Side-chain replacements in an antibody Fv against a sulfur carrier protein

The target was the molybdopterin synthase sulfur carrier subunit from Actinomycetes.

Target sequence: MQVHFFAAARSAAGTAQLSVPLAELSSATLGALIEHLGQSLEGTTPSGLTLAQVMEQCSFLVNGARSDAQAPLQDTDRVDVLPPFAGG

Starting Fv, with heavy (H:) and light (L:) chains each numbered sequentially: VH: EVQLVESGGDLVKPGGSLKLSCAASRFTDEFVSFSWVRQTPDKRLEWVATIEVSYGETYYPDSVKGRFTISRDNAKNTLYLQMSSLRSEDTAMYYCARHYLVAMAYWGQGTSVTVSS VL: DVVMTQTPLSLPVSLGDQASISCRSSQSLKNGKGNSLLHWYLQKPGQSPKVLMYKASNRFSGVSDRFSGSGSGTDFTLKISRVEAEDLGVYFCSQDLDRSITFGAGTKLELK

A model of the two together, with the target as the first chain:
């Protein structure tokens, strides 16, 4: 699937987007993808937050639909990682 | 202290264009977001645009997508709302707001836009 | 689209009354950490909206402890323990999950 990161999630991921095959995941679920991303990407925000920490505050879209950790994934899916709007 | 001052509101005809400005303090804070919110004559609030300043990421509801563009000028600590293809339903008081603790914590005084024949 | 429903739309009170305002969302407002991204604003007559509460139950700095927020997921309540004249105006709830913002229609708190 194609994963797109926004704002603080993009900063912590070190990239705006990433391709992740289902074969890399422990299961074909959004929860497994979130865990994989938090373990595999090493960037931080300038204030020192890891991607795992940023994703605790995020919502997630699968093909534009809000989804939870149980949502099934396919290799053709798009996943958006959306932190809430922030300031300061 | 956070201060926000909107300007550029006017009377325009349907199909016209208008550019609103918002002068803001603390513009360069990390991952700060600013929003435009309008209040229609019936006093309802409607979000119309958000910009995240660090990457310049922008977001719009379907009602204005393709007609409104939020932008920023970091050197002037100013954000803009370019409005085009204006309709009578765009008549509102337009507020600029800065996010803090997720919520829109700081609001300007607003600038009035009237779209009328 | 997340629809925000406020009740009542008008709430007549006497000064010193307790007031209660409801906000309901069409979808859960919980983020990944379980916080509900539901906020409350007050617009006094002739003024811009001002933030009162963030993430359902947290008072913004300088907001009186007479205000309290409760609820999670889809059902939320704002309470005012003793209404004062400065509390009169229109109360709005909002959500901003998924980088989209929607507001309730507002609740007008006014004197009987």
């Amino acid at each position: 699937m194609q994963v797109h990161f926004f704002a603080a999630a993009r900063s912590a991921a070190g990239t705006a987007q990433l391709s992740v095959p289902l074969a890399e995941l422990s299961s074909a679920t959004l929860g497994a993808l979130i865990e994989h991303l938090g373990q595999s990407l090493e960037g931080t925000t300038p204030s020192g937050l890891t991607l795992a920490q940023v994703m605790e505050q995020c919502s997630f879209l699968v093909n534009g639909a809000r989804s939870d950790a149980q949502a099934p994934l396919q290799d053709t899916d798009r996943v958006d990682v959306l932190p809430p709007f922030a300031g300061g | 202290e956070v201060q926000l001052v909107e300007s550029g509101g006017d009377l325009v005809k349907p199909g016209g264009s208008l550019k609103l400005s918002c002068a803001a303090s603390r513009f360069t804070d990390e991952f700060v977001s600013f929003s435009w919110v309008r209040q229609t004559p019936d006093k309802r609030l409607e979000w119309v645009a958000t910009i995240e300043v660090s990457y310049g990421e922008t977001y719009y509801p379907d009602s204005v997508k393709g007609r409104f563009t939020i932008s920023r000028d970091n050197a002037k600590n100013t954000l803009y709302l370019q409005m085009s293809s204006l309709r009578s339903e765009d008549t509102a008081m337009y507020y600029c707001a800065r996010h803090y603790l997720v919520a829109m914590a700081y609001w300007g005084q607003g600038t009035s836009v009237t779209v009328s024949s | 689209d997340v629809v925000m429903t406020q009740t009542p739309l008008s709430l007549p009170v006497s000064l010193g009354d307790q007031a209660s305002i409801s906000c309901r969302s069409s979808q859960s407002l919980k983020n990944g950490k379980g916080n509900s991204l539901l906020h409350w604003y007050l617009q006094k007559p002739g003024q811009s909206p001002k933030v009162l509460m963030y993430k359902a139950s947290n008072r913004f700095s300088g907001v009186s402890d007479r205000f309290s927020g409760s609820g999670s997921g889809t059902d939320f309540t704002l309470k005012i323990s003793r209404v004062e004249a400065e509390d009169l105006g229109v109360y709005f709830c909002s959500q901003d999950l998924d980088r989209s913002i929607t507001f309730g229609a507002g609740t007008k708190l006014e004197l009987k």

All structures and binding outcomes here were computed rather than measured, and only experiments could confirm them.

The first variant was H:p.Tyr55Arg + L:p.Arg99Met. H:Tyr55 had rested against target Ala7, Arg10 and Ser11, while L:Arg99 had contacted target Leu82 and Phe85 and hydrogen-bonded to the backbone of Pro83 and Pro84. All told, the variant was predicted to bind far more weakly than its parent, the best design so far. It could not be placed reliably on the target. Methionine cannot donate arginine's side-chain hydrogen bonds, and H:Arg55 may have repelled target Arg10.

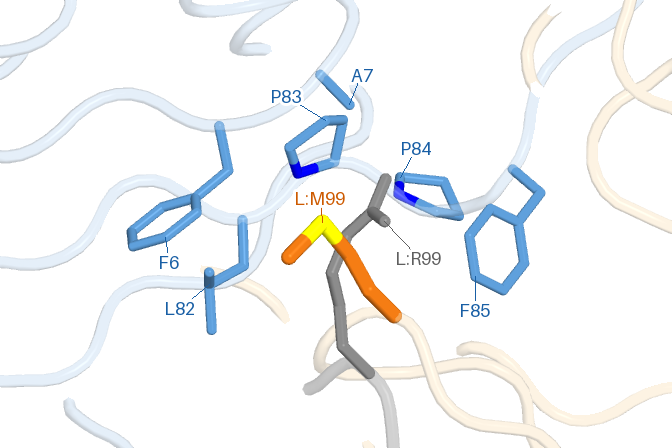
L:p.Arg99Met, with the old side chain gray, the new one orange and target residues, including Leu82 to Phe85, blue. Only one of the repeated predictions is pictured each time, with dashes for its possible hydrogen bonds; a bond that most other predictions lack is treated as absent in the text.

In H:p.Phe31Gly + H:p.Tyr55Phe, both original rings had touched target Ala7 and Ser11, with H:Phe31 also reaching Ala8 and Pro46. Swapping in the pair left a weaker predicted binder. Its position was uncertain, but losing an entire ring plausibly cost more than losing a hydroxyl.

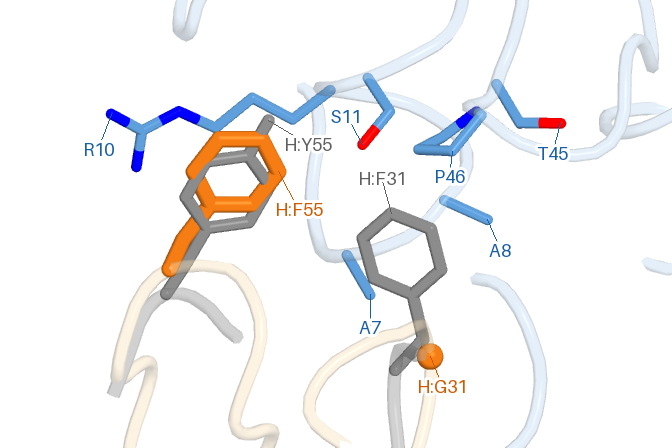
H:p.Phe31Gly + H:p.Tyr55Phe beside target Ala7, Ala8, Arg10, Ser11 and Pro46.

L:p.Asn31Gln + L:p.Arg99Leu changed two residues that had hydrogen-bonded to the target backbone, the first at Gln57 and the second at Pro83 and Pro84. According to the structural model, binding decreased. No dependable arrangement emerged; glutamine may have been too long for its bond, and leucine's side chain has no donor.

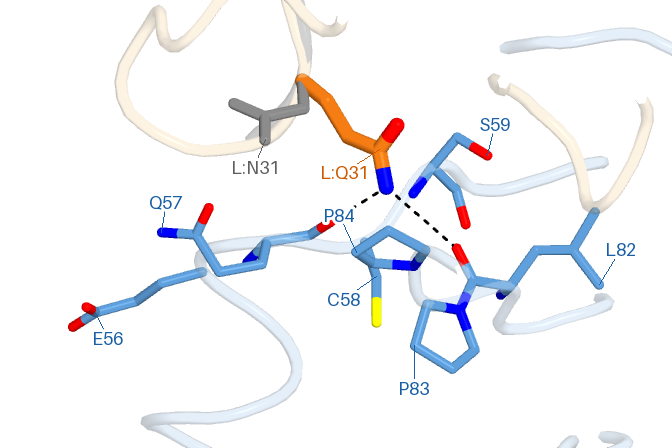
L:p.Asn31Gln near target Glu56, Gln57, Cys58 and Ser59.

Next came L:p.Lys33Ser + L:p.Ser100Asp. L:Lys33 had lain against target Glu56 and Gln57, sharing a backbone hydrogen bond with Glu56, while L:Ser100 had grazed target Phe85. Given these replacements, the variant was expected to roughly equal the parent in binding. L:Ser33 only brushed the lysine's partners and L:Asp100 made no lasting contact, suggesting that neither original side chain was essential.

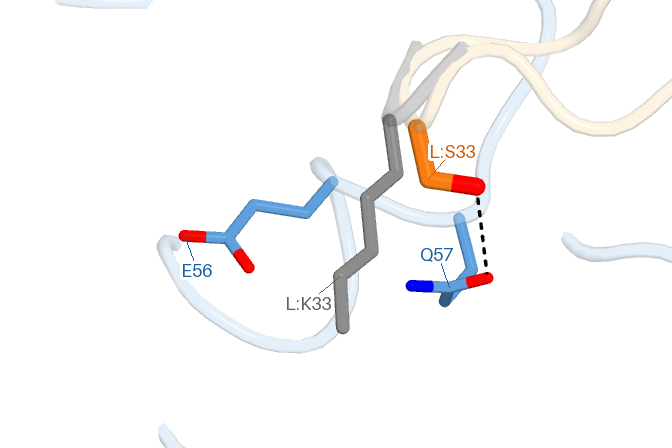
L:p.Lys33Ser beside target Glu56 and Gln57.

L:p.Leu97Ile + L:p.Arg99Gly altered a leucine touching target Ser59 and Arg66 and the arginine lying along target Leu82 to Phe85. Computed against the parent, the outcome was strongly negative for binding. The new contacts were unresolved, but glycine could supply neither the arginine's packing nor its side-chain hydrogen bonds, a likely cause.

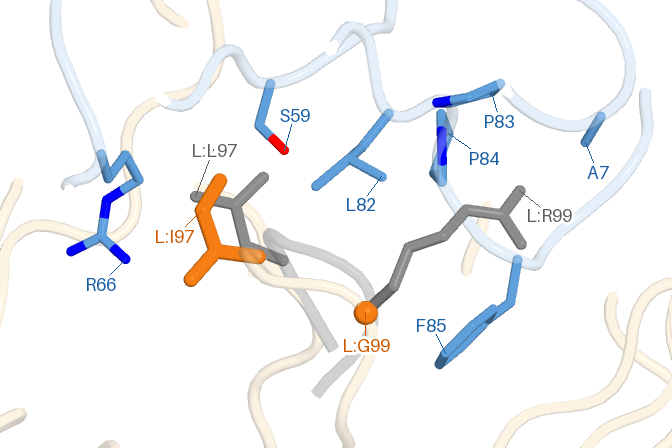
L:p.Leu97Ile + L:p.Arg99Gly with target Ser59, Arg66 and Leu82 to Phe85.

H:p.Tyr55Glu + L:p.Leu37Ile replaced the ring beside target Ala7, Arg10 and Ser11 and a leucine that had scarcely reached target Pro84. All told, modelled binding was much weaker. No trustworthy complex was obtained. A negative charge near target Arg10 apparently did not substitute for aromatic packing, although L:Ile37 may have contributed.

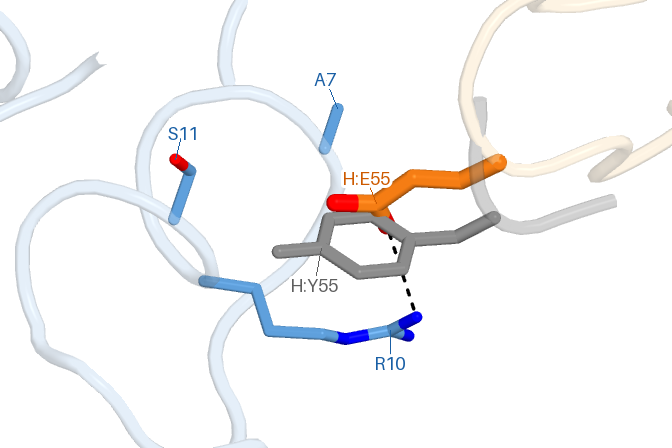
H:p.Tyr55Glu near target Ala7, Arg10 and Ser11.

In H:p.Leu101Pro + L:p.Leu97Ile, the heavy-chain leucine had grazed target Gly87 and the light-chain leucine had met target Ser59 and Arg66. Swapping in these residues gave a far stronger predicted binder, which became the parent. H:Pro101 brushed target Ala86 and L:Ile97 kept the same partners, while H:Ser33 lost its backbone bond to target Ala86 and H:Val102 its packing against target Pro84. These contacts did not explain the gain, and neither replacement could be credited alone.

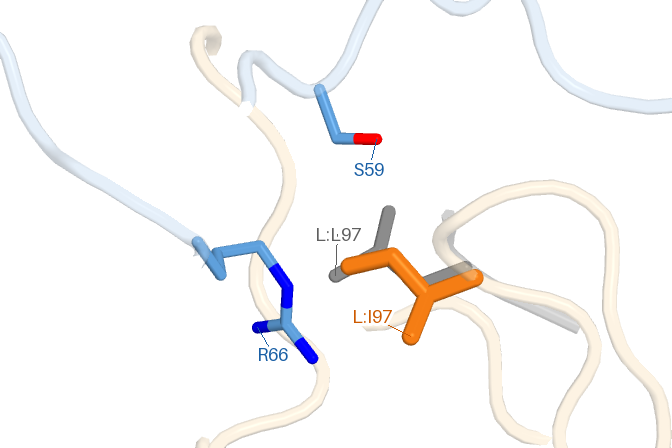
L:p.Leu97Ile beside target Ser59 and Arg66.

H:p.Tyr100Asp + L:p.Ile101Val changed a ring lying over target Gly87 and Gly88 and an isoleucine against target Phe85. Given this pair, the variant was expected to surpass the parent in binding, and it was carried forward. L:Val101 still reached target Phe85, whereas H:Asp100 had no stable partner. The tyrosine thus seemed dispensable, though the source of the improvement was unclear.

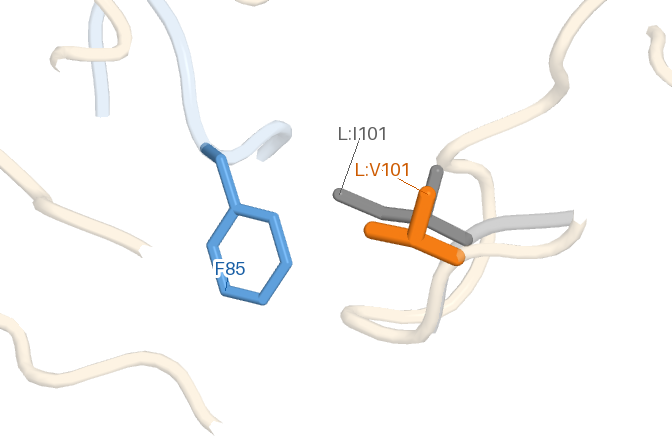
L:p.Ile101Val beside target Phe85.

H:p.His99Phe + H:p.Pro101Leu replaced a histidine against target Phe85 and restored leucine where proline had skimmed target Ala86. The computed outcome relative to the parent was sharply negative for binding. H:Phe99 touched both target residues and L:Gly32 gained a backbone bond to target Glu56, but L:Asn31 lost its bond to the target Gln57 backbone and H:Phe31 left target Gly88. These mixed changes did not account for so large a drop.

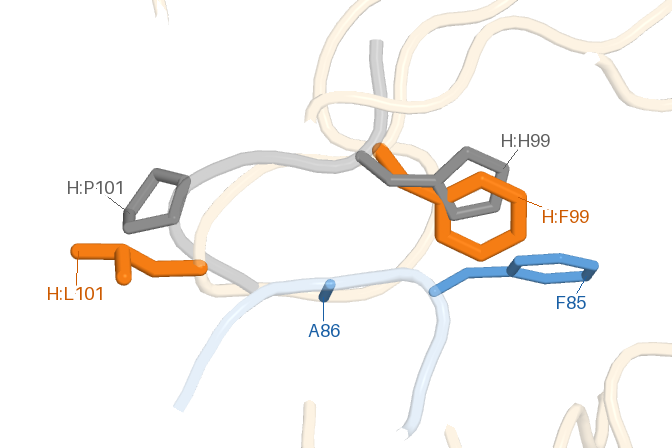
H:p.His99Phe + H:p.Pro101Leu with target Phe85 and Ala86.

Another variant combined H:p.Glu30Asp + H:p.Phe31Asp + H:p.Ala103Leu. H:Glu30 had met target Pro46, H:Phe31 had spanned target Ala7, Ala8, Ser11, Thr45, Pro46 and Gly88, and H:Ala103 had grazed target Ala86. All told, predicted binding was far weaker. The Fv shifted, H:Asp31 retained only target Thr45 and Pro46, and H:Glu57 lost its packing against target Phe6 and its bond to Ala7. A small charged group probably suited this largely nonpolar patch poorly, though its effect was not isolated.

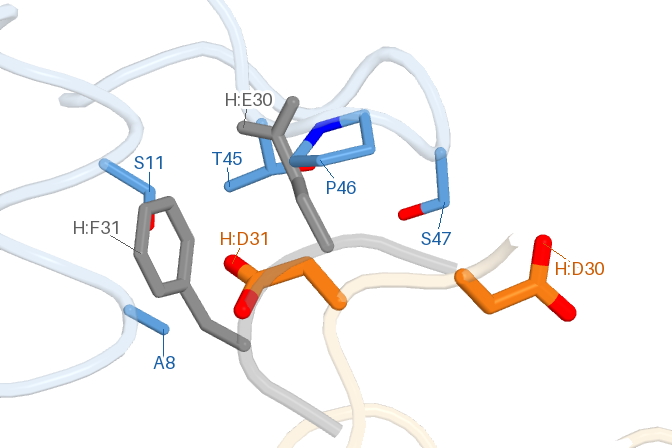
H:p.Glu30Asp + H:p.Phe31Asp near target Ala8, Ser11, Thr45 and Pro46, with the parent overlaid on the new pose.

H:p.Glu57Trp + L:p.Gln27Asp followed. H:Glu57 had touched target Phe6, hydrogen-bonded to the Ala7 backbone and formed a salt bridge with Arg10, while L:Gln27 had just reached target Arg66. Swapping in both left a much weaker binder in the model, with no reliable placement. The likelier cause was tryptophan, which is bulky and cannot form the salt bridge.

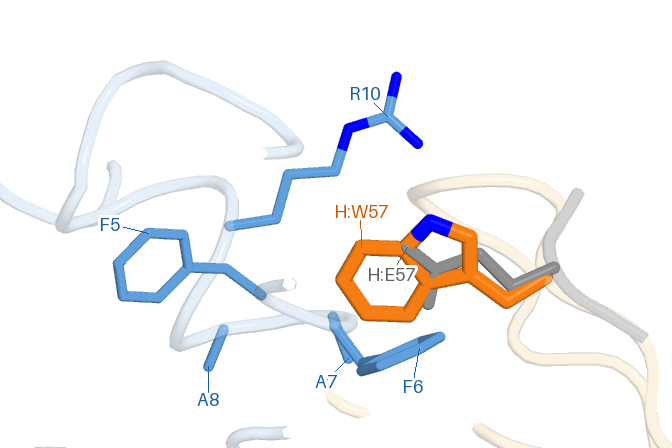
H:p.Glu57Trp overlaid on the parent's pose, near target Phe6, Ala7 and Arg10.

H:p.Tyr55Phe + L:p.Ile97Pro revisited the ring against target Ala7, Arg10 and Ser11 and the isoleucine against target Ser59 and Arg66. According to the structural model, binding decreased greatly. H:Phe55 kept the tyrosine's partners, but L:Pro97 lost target Ser59 and L:Arg99 lost its bond to target Pro84. Proline's constrained backbone may have distorted the loop carrying both light-chain residues.

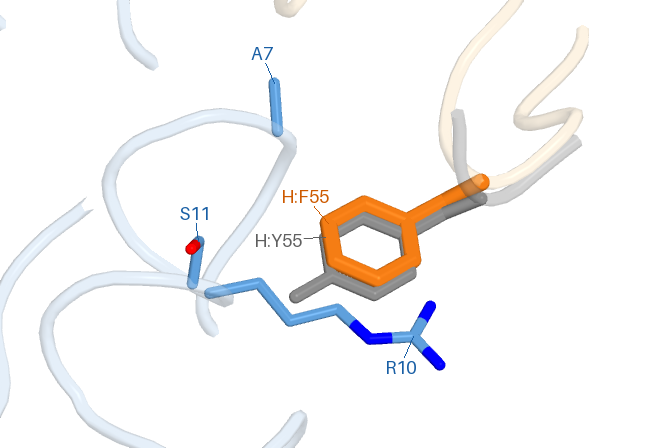
H:p.Tyr55Phe beside target Ala7, Arg10 and Ser11.

In H:p.His99Phe + H:p.Pro101Leu + L:p.Gly32Leu, the histidine had contacted target Phe85, the proline had skimmed Ala86, and the glycine had shared a backbone hydrogen bond with Cys58. Given all three, the variant was expected to bind better than the parent, and it took the parent's place. L:Leu32 kept that bond and nestled against target Ile34, Met55, Glu56 and Phe60. H:Phe99 met target Phe85 and Ala86, while H:Asp100 and H:Leu101 formed backbone bonds with target Gly87. The same heavy-chain pair had fared badly alone on this parent, so L:Leu32 made the difference, probably by covering a hydrophobic patch beyond glycine's reach.

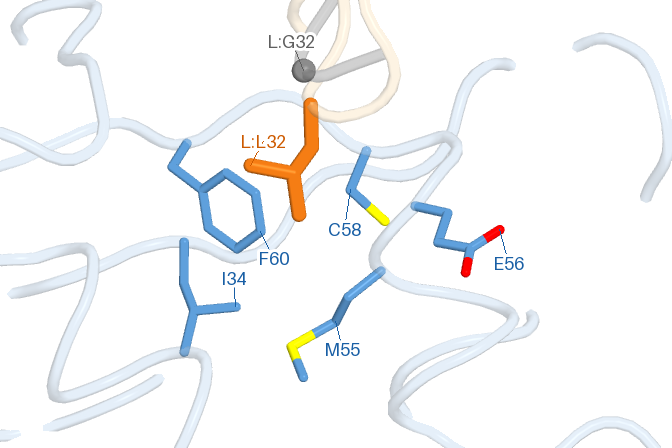
L:p.Gly32Leu among target Ile34, Met55, Glu56, Cys58 and Phe60.

H:p.Ser33Asp + L:p.Asn35Asp changed a serine against target Phe85 and an asparagine lightly touching target Gln57. Computed against the parent, binding was essentially flat. H:Asp33 hydrogen-bonded to the target Ala86 backbone and L:Asp35 remained peripheral, but H:Phe31 exchanged target Ala7, Ala8 and Ser11 for Ser47. Gains and losses may have cancelled, and the parent was retained.

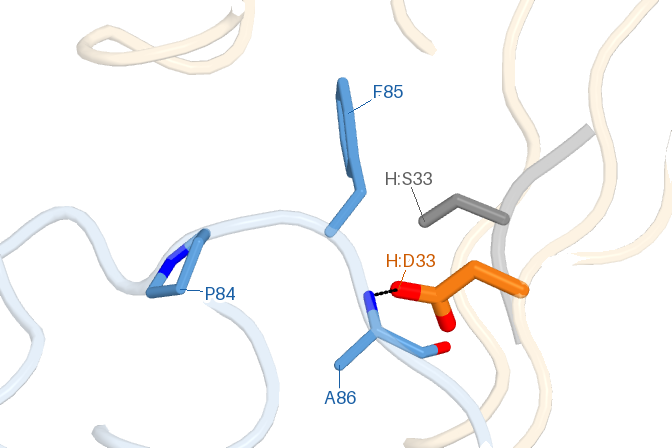
H:p.Ser33Asp near target Pro84, Phe85 and Ala86.

In H:p.Ser33Tyr + H:p.Phe99Val + L:p.Asn31Tyr, both original heavy-chain residues had bordered target Phe85, and the asparagine had hydrogen-bonded to the backbone and side chain of target Gln57. All told, the variant was predicted to bind far more weakly. Its geometry was uncertain, but the tyrosines may have crowded sites suited to small polar residues, while valine offered less packing surface.

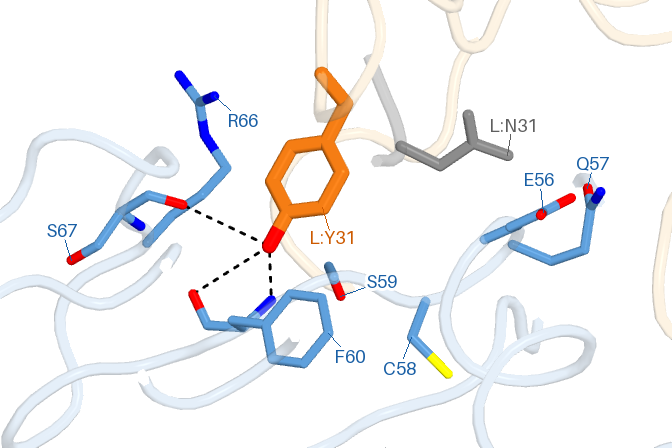
L:p.Asn31Tyr near target Glu56 to Phe60 and Arg66.

The best design overall carried H:p.His99Phe + H:p.Tyr100Asp + L:p.Gly32Leu + L:p.Leu97Ile + L:p.Ile101Val, with the original H:Leu101 restored. It had a confidently modelled interface and was predicted to bind far better than the starting Fv.

Its sequence was: VH: EVQLVESGGDLVKPGGSLKLSCAASRFTDEFVSFSWVRQTPDKRLEWVATIEVSYGETYYPDSVKGRFTISRDNAKNTLYLQMSSLRSEDTAMYYCARFDLVAMAYWGQGTSVTVSS VL: DVVMTQTPLSLPVSLGDQASISCRSSQSLKNLKGNSLLHWYLQKPGQSPKVLMYKASNRFSGVSDRFSGSGSGTDFTLKISRVEAEDLGVYFCSQDIDRSVTFGAGTKLELK

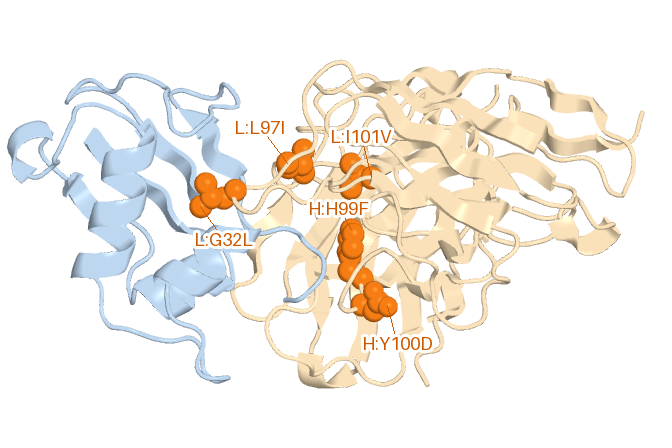
The whole final complex, with the target pale blue, the binder pale orange and side chains that differ from the start as orange spheres.

The predictions favored a binder that surrounded target Phe85 with H:Ser33, H:Thr50, H:Tyr59, H:Phe99 and L:Val101, while L:Arg99 donated hydrogen bonds to the adjoining backbone. Around target Ala7 to Ser11, they favored aromatic rings at H:31 and H:55 and a glutamate at H:57 paired with Arg10. On the light chain, they favored a small amide at L:31 for target Gln57, a leucine at L:32 for the patch around target Ile34, Met55 and Phe60, and L:Ile97 beside target Ser59 and Arg66, where the unchanged L:Asp98 added polar bonds. L:Leu32 had the clearest individual support, and H:Phe99 was favored only in its company.

Although the replacements came in groups, the predictions argued against removing L:Arg99 or H:Glu57, giving up the rings at H:31 or H:55, enlarging L:Asn31, or placing proline at L:97.